# Side-chain substitutions in a nanobody against a B12-binding domain protein

The target was a bacterial B12-binding domain-containing protein, possibly one domain of it. The nanobody's site spanned several helices and adjoining loops.

Target sequence: MRVLLVQDSTGHSTGYHVVARGLRDAGHEVILGGAVLPREIARLAGEEGVEAIGYRIMDAAPAILVERLVAALARAGLDDVPVVVGGIVPDEDRRRLAALGVAAVFEPGATLESIADFFRGLARGTPRGAARGARTTE

Starting nanobody: QVQLQESGGGLVQAGGSLRLSCVASGRTFSIRRMVWFRQAPGKERKFVAAILGRYTNYAESVKGRFTISRDNAKNTVHLQMNSLKPEDTAVYYCHSYDPLDIKDYWGKGTQVTVSS

This is the structural model for those sequences.
């Protein structure tokens, strides 16, 4: 699967690069977009023809950034590209991310295997239940 | 604007099945993002299942029992609920977020009651 990985800041980049390597080792094509704002994420997603977006959010409010990203994707005609969020997501934001259509949330401590398995499920283009280690708001 | 209407709720015995429908009227692109929530008495609304284009996602508590699907010709999203349990008893709401309008749309809900 062709995946765009982005983050909200450079202050926590070790996990960002570890996930990128793990996804590549699992056979995914990974494009590193770096620390960019939602409008830039949508532009990169369109230019690179990505099939999914991984957004690592460690410092900013996840719901605010994801609302902006979903709006930017819709304006670009990319509103069916799944968004996966990584990082610390406050409980009050989890329900909002589900309402925004976030495909999964991976908190710190999620295994590389579980993250890679989730993207593998998306690569088949067939809907599936949450992968092992993925979290949805309940 | 988008209006959502749920149907298909009712009373069913444990182990039974129900099929919920959510019909959208208005702009059709918002049907691509549909989420089912449920709310038991005295509890918060909780995520059940979502469909985003071709992709689906499920709460762990319903995985393998519930299936979300869409019928583009009828602007309808379905929730097939199998192997129902008393803890599935709730009002079920369909929801869509329209990122272009920056607006949430909610249905009025449909009651599902699972008796033991």

Residues are numbered sequentially along each chain, not by an antibody scheme. All structures and outcomes came from computation, and none from experiment. Each candidate was built from and compared with the reference, the best design so far.

1. His95→Tyr and Pro99→Thr altered CDR3, where the histidine had rested on target Ala99 and the proline on target Val70, Ala71 and Ala74. Predicted affinity decreased. No reliable pose emerged, but bulkier or more polar groups may have suited these small nonpolar residues poorly.

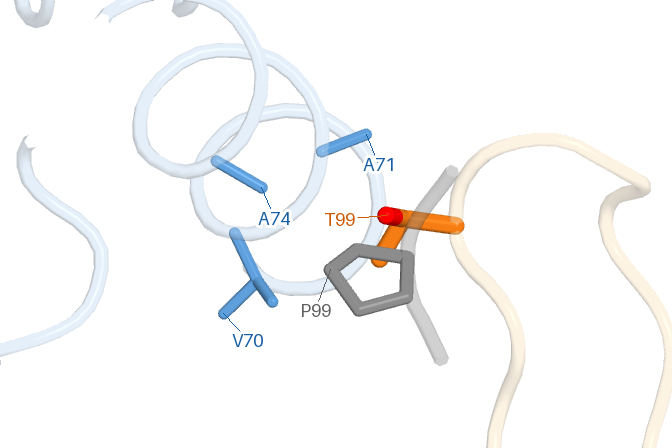
Pro99→Thr beside target Val70, Ala71 and Ala74, with the old side chain gray, the new one orange and target residues blue. Dashes in these pictures mark polar contacts in a single prediction; the text counts only contacts that most of the models share.

2. Leu52→Lys replaced a CDR2 residue that grazed target Asp79, Asp80, Pro82 and Gly101, while Pro99→Val replaced the helix-facing proline. The pair was predicted to destabilize the complex, and the pose was uncertain. Valine is also nonpolar, so proline's rigidity may have been what was missed.

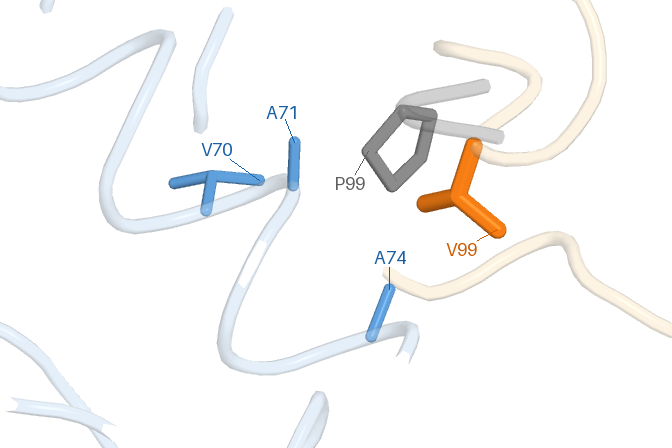
Pro99→Val, overlaid on the reference pose, near target Val70, Ala71 and Ala74.

3. Arg54→Asn changed a CDR2 residue that skimmed target Gly125 and Pro127, and Asp104→Thr changed the CDR3 salt-bridge partner of target Arg96. This candidate was predicted to bind more weakly. It could not be placed reliably, though losing the charge pair was a plausible cause.

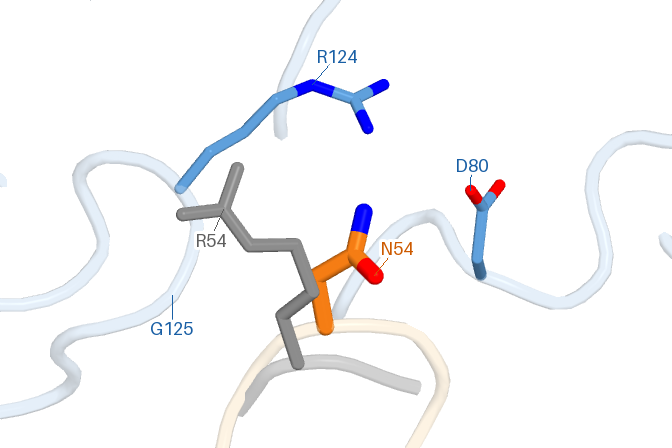
Arg54→Asn with target Asp80, Arg124 and Gly125.

4. Arg54→Asn, at the interface's rim, was next paired with Pro99→Ile, facing target Val70, Ala71 and Ala74. The combination was predicted to be damaging and gave no dependable pose. Proline again seemed useful, although it was never replaced alone.

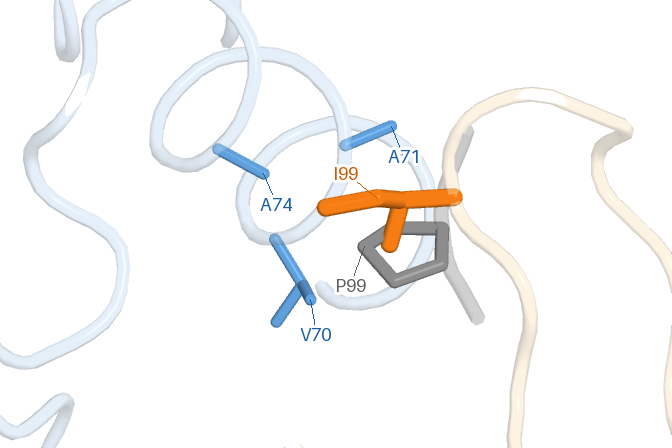
Pro99→Ile with target Val70, Ala71 and Ala74.

5. In CDR1, Arg32→Leu replaced the salt-bridge partner of target Asp80, and Val35→Pro a residue lying against target Ala99. Predicted affinity fell, with the binding geometry unresolved. Leucine cannot hydrogen-bond to an aspartate side chain, and proline may have distorted the nanobody's strand.

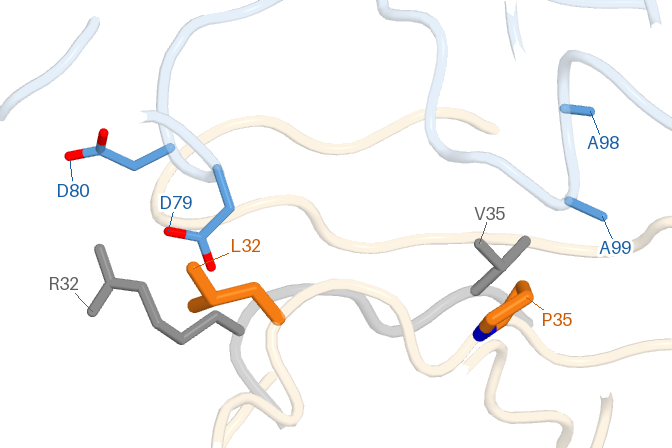
Arg32→Leu and Val35→Pro with target Asp79, Asp80, Ala98 and Ala99.

6. Arg32→Asn and Leu52→Lys changed the arginine paired with target Asp80 and the leucine brushing the same acidic loop. This candidate was predicted to bind more tightly and became the reference. Asn32 hydrogen-bonded to target Asp79 and Asp80, while Lys52 bonded to the Asp79 backbone and lay against Asp79 and Gly101. Nanobody Arg33 gained a salt bridge to Asp79, though Pro99 left target Ala71. The richer polar network probably outweighed the losses.

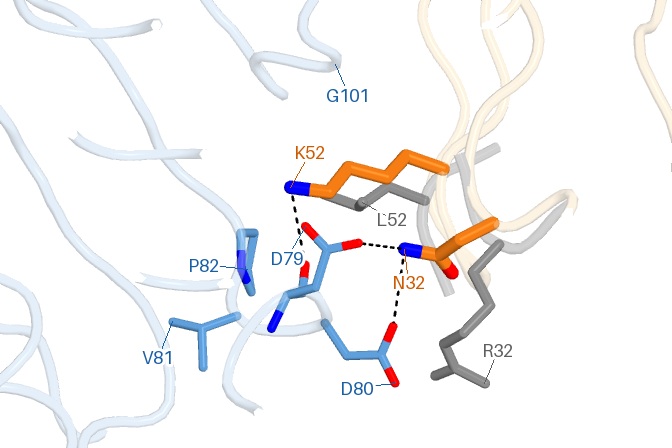
Leu52→Lys and Arg32→Asn with target Asp79, Asp80 and Gly101.

7. Asn57→Asp altered a CDR2 residue lightly touching target Val102, Ala103 and Thr136, and Leu100→Ile a CDR3 residue resting on target Ala74 and Arg75. Predicted affinity decreased sharply, and no trustworthy pose remained. A charge near target backbone carbonyls, or branching close to the CDR3 backbone, may have been costly.

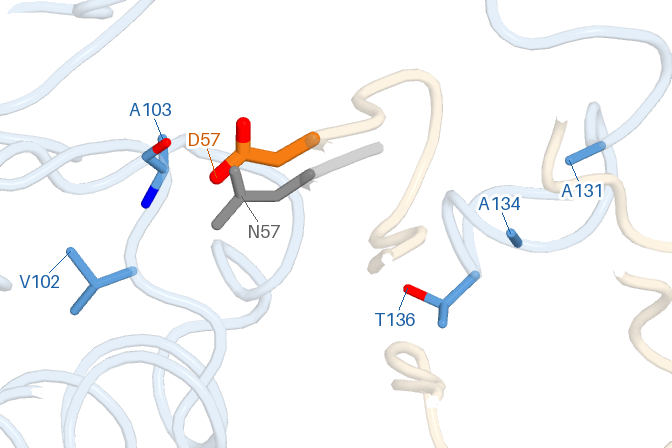
Asn57→Asp with target Val102, Ala103 and Thr136.

8. Tyr97→Met and Ile102→Leu both lay in CDR3. The tyrosine had hydrogen-bonded to target Glu67 and contacted target Leu100, while the isoleucine grazed target Glu67 and Arg75. The pair was predicted to destabilize the complex. Met97 kept the leucine contact, Leu102 met Glu67, and the nanobody's own Leu100 gained a backbone hydrogen bond to Arg75. These gains perhaps failed to offset the lost tyrosine bond in this setting.

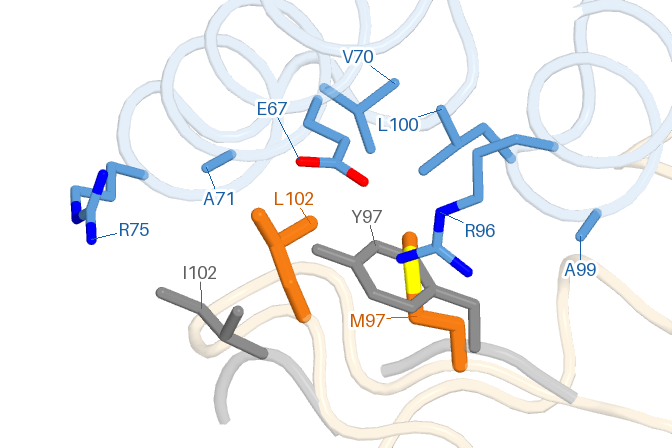
Tyr97→Met and Ile102→Leu with target Glu67, Arg75 and Leu100.

9. Leu100→Glu put an acid where leucine had met target Ala74 and Arg75, and Asp101→Glu lengthened a CDR3 neighbor with no lasting target contact. Weaker binding was predicted. Glu100 only brushed Arg75, and Asn32 lost its bond to target Asp80, although Tyr97 settled against target Glu67. Reduced helix packing may have contributed.

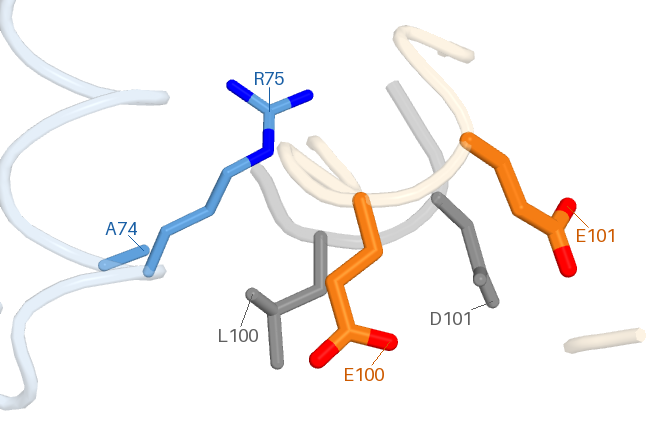
Leu100→Glu and Asp101→Glu with target Ala74 and Arg75.

10. Met34→Ala shortened a CDR1 residue lacking a steady target partner, alongside Leu100→Glu opposite target Ala74 and Arg75. Together they were predicted to be damaging. Glu100 hardly reached either residue, and the bond from Asn32 to target Asp80 again disappeared. Here too, glutamate apparently gave up packing without gaining a salt bridge.

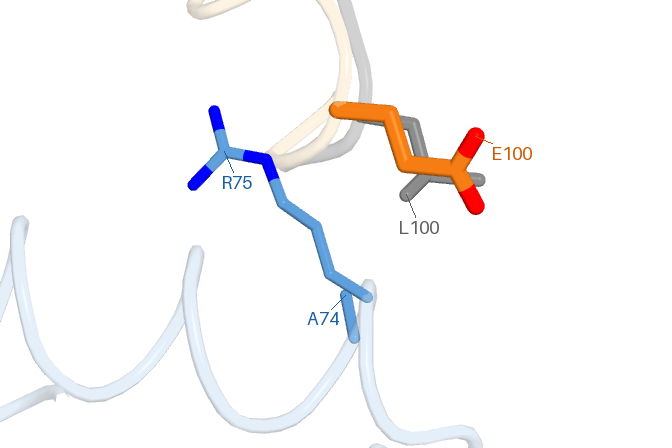
Leu100→Glu with target Ala74 and Arg75.

11. Asn57→Trp enlarged the residue skimming target Val102 and Ala103, while His95→Met replaced the one on target Ala99. Predicted affinity decreased. Trp57 covered target Gly101 through Ala103 and bonded to the Val102 backbone, and Met95 retained Ala99. Lys52 traded target Gly101 for Asp80 and Val81, Tyr55 reached target Met1, and framework Lys46 left target Glu138. This reshuffling did not clearly explain the result.

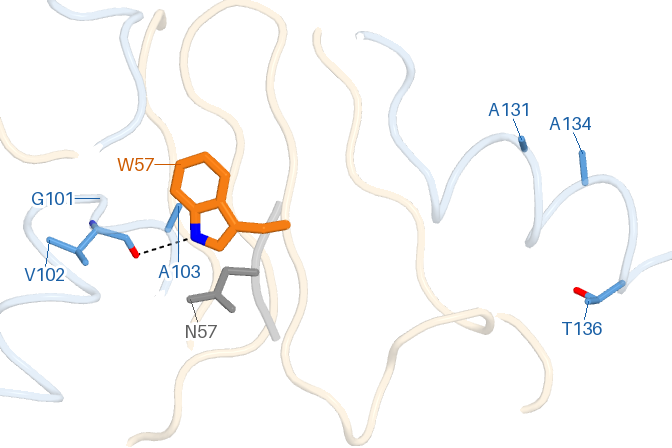
Asn57→Trp with target Gly101, Val102 and Ala103.

12. Met34→Ala, at a position without steady target contact, was combined with Ile102→Leu, where isoleucine grazed target Glu67 and Arg75. The pair was predicted to be advantageous and was carried forward. Ala34 still had no stable partner, and Leu102 merely brushed target Ala71. Lys52 gained a salt bridge to target Asp79, possibly compensating as Asn32 lost its bond to target Asp80 and framework Phe37 left target Ala99.

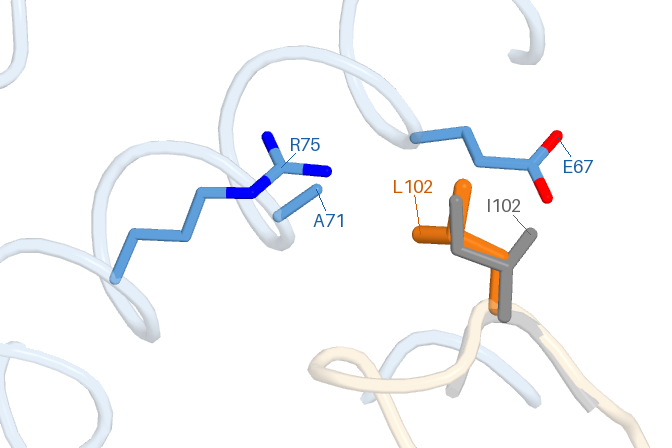
Ile102→Leu with target Glu67, Ala71 and Arg75.

13. Asn57→Thr replaced an amide now bonded to the backbone of target Val102 and Ala103, and Leu100→Pro the leucine on target Ala74 and Arg75. The candidate was predicted to bind more weakly. Thr57 simply rested on Ala103, and Pro100 made a backbone hydrogen bond to Arg75. The pose shifted, exchanging hydrogen bonds to target Asp79 and Glu67 for others to target Leu100 and Gly101, apparently a poor trade.

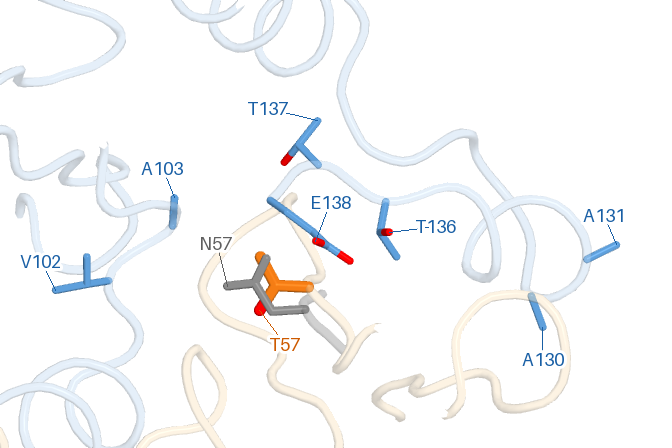
Asn57→Thr with target Val102 and Ala103.

14. Asn57→Arg changed that same backbone-binding amide, while Tyr97→Gly removed the ring contacting target Glu67 and Leu100. The pair was predicted to destabilize the complex greatly, leaving no credible pose. Arginine may have crowded the target loop, and glycine may have left a gap and loosened CDR3.

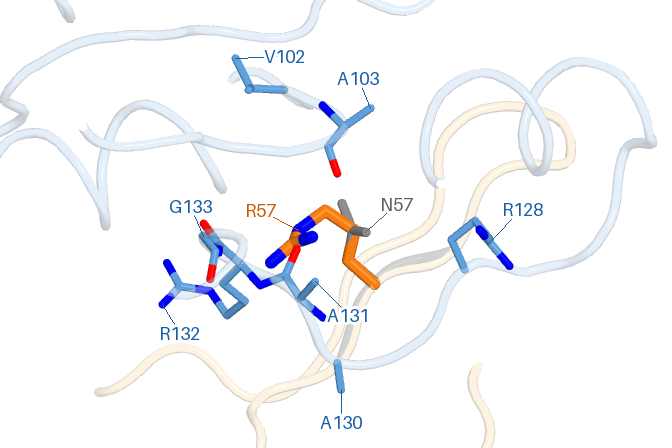
Asn57→Arg, overlaid on the reference pose, near target Val102, Ala103 and Arg128.

15. Tyr97→Met and Leu100→Glu replaced the tyrosine on target Glu67 and Leu100 and the leucine on target Ala74 and Arg75. Predicted affinity increased, making this the reference. Met97 held target Leu100, while Glu100 now lay against Ala74 and Arg75, with a backbone hydrogen bond to the latter. Phe37, Pro99 and Leu102 gained contacts with target Ala99, Asp79 and Glu67, respectively, though Lys52 lost its salt bridge and packing. Both substitutions had appeared in rejected candidates, so their value probably depended on the surrounding sequence.

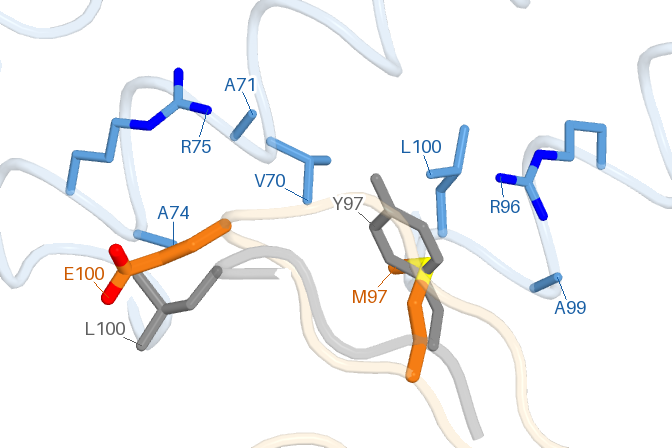
Tyr97→Met and Leu100→Glu with target Ala74, Arg75 and Leu100.

Candidate 15 was the best overall and was predicted to bind far more tightly than the start. It carried Arg32→Asn, Met34→Ala, Leu52→Lys, Tyr97→Met, Leu100→Glu and Ile102→Leu.

Final nanobody: QVQLQESGGGLVQAGGSLRLSCVASGRTFSINRAVWFRQAPGKERKFVAAIKGRYTNYAESVKGRFTISRDNAKNTVHLQMNSLKPEDTAVYYCHSMDPEDLKDYWGKGTQVTVSS

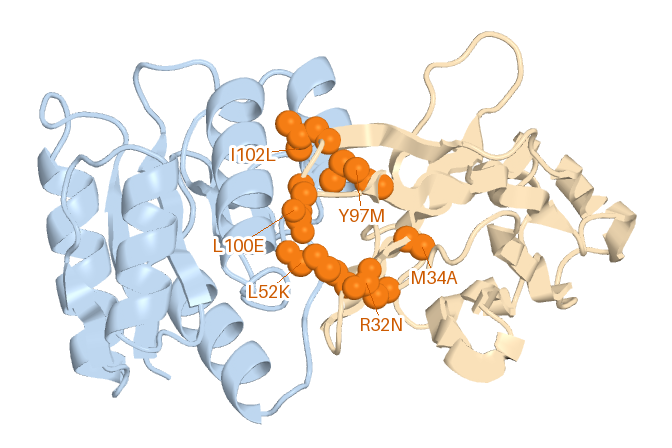
The final complex, with the target pale blue, the nanobody pale orange and substituted side chains as orange spheres.

The predictions favored basic, hydrogen-bonding side chains at nanobody positions 33 and 52, facing target Asp79, and a compact amide at 57 for the backbone of target Val102 and Ala103. Nanobody Val35, Phe37, Phe47 and His95 covered target Ala98 and Ala99, while Tyr55 and Met97 supplied further nonpolar packing. Nanobody Glu44 and Asp104 paired with target Arg95 and Arg96, and Pro99, Glu100 and Leu102 lined the target helix from Glu67 to Arg75.

The predictions disfavored candidates that replaced nanobody Asn57, His95 or Pro99, removed the acid at 104, or put proline at 35 or glycine at 97. Because substitutions always came in pairs, these preferences are best read as applying to combinations.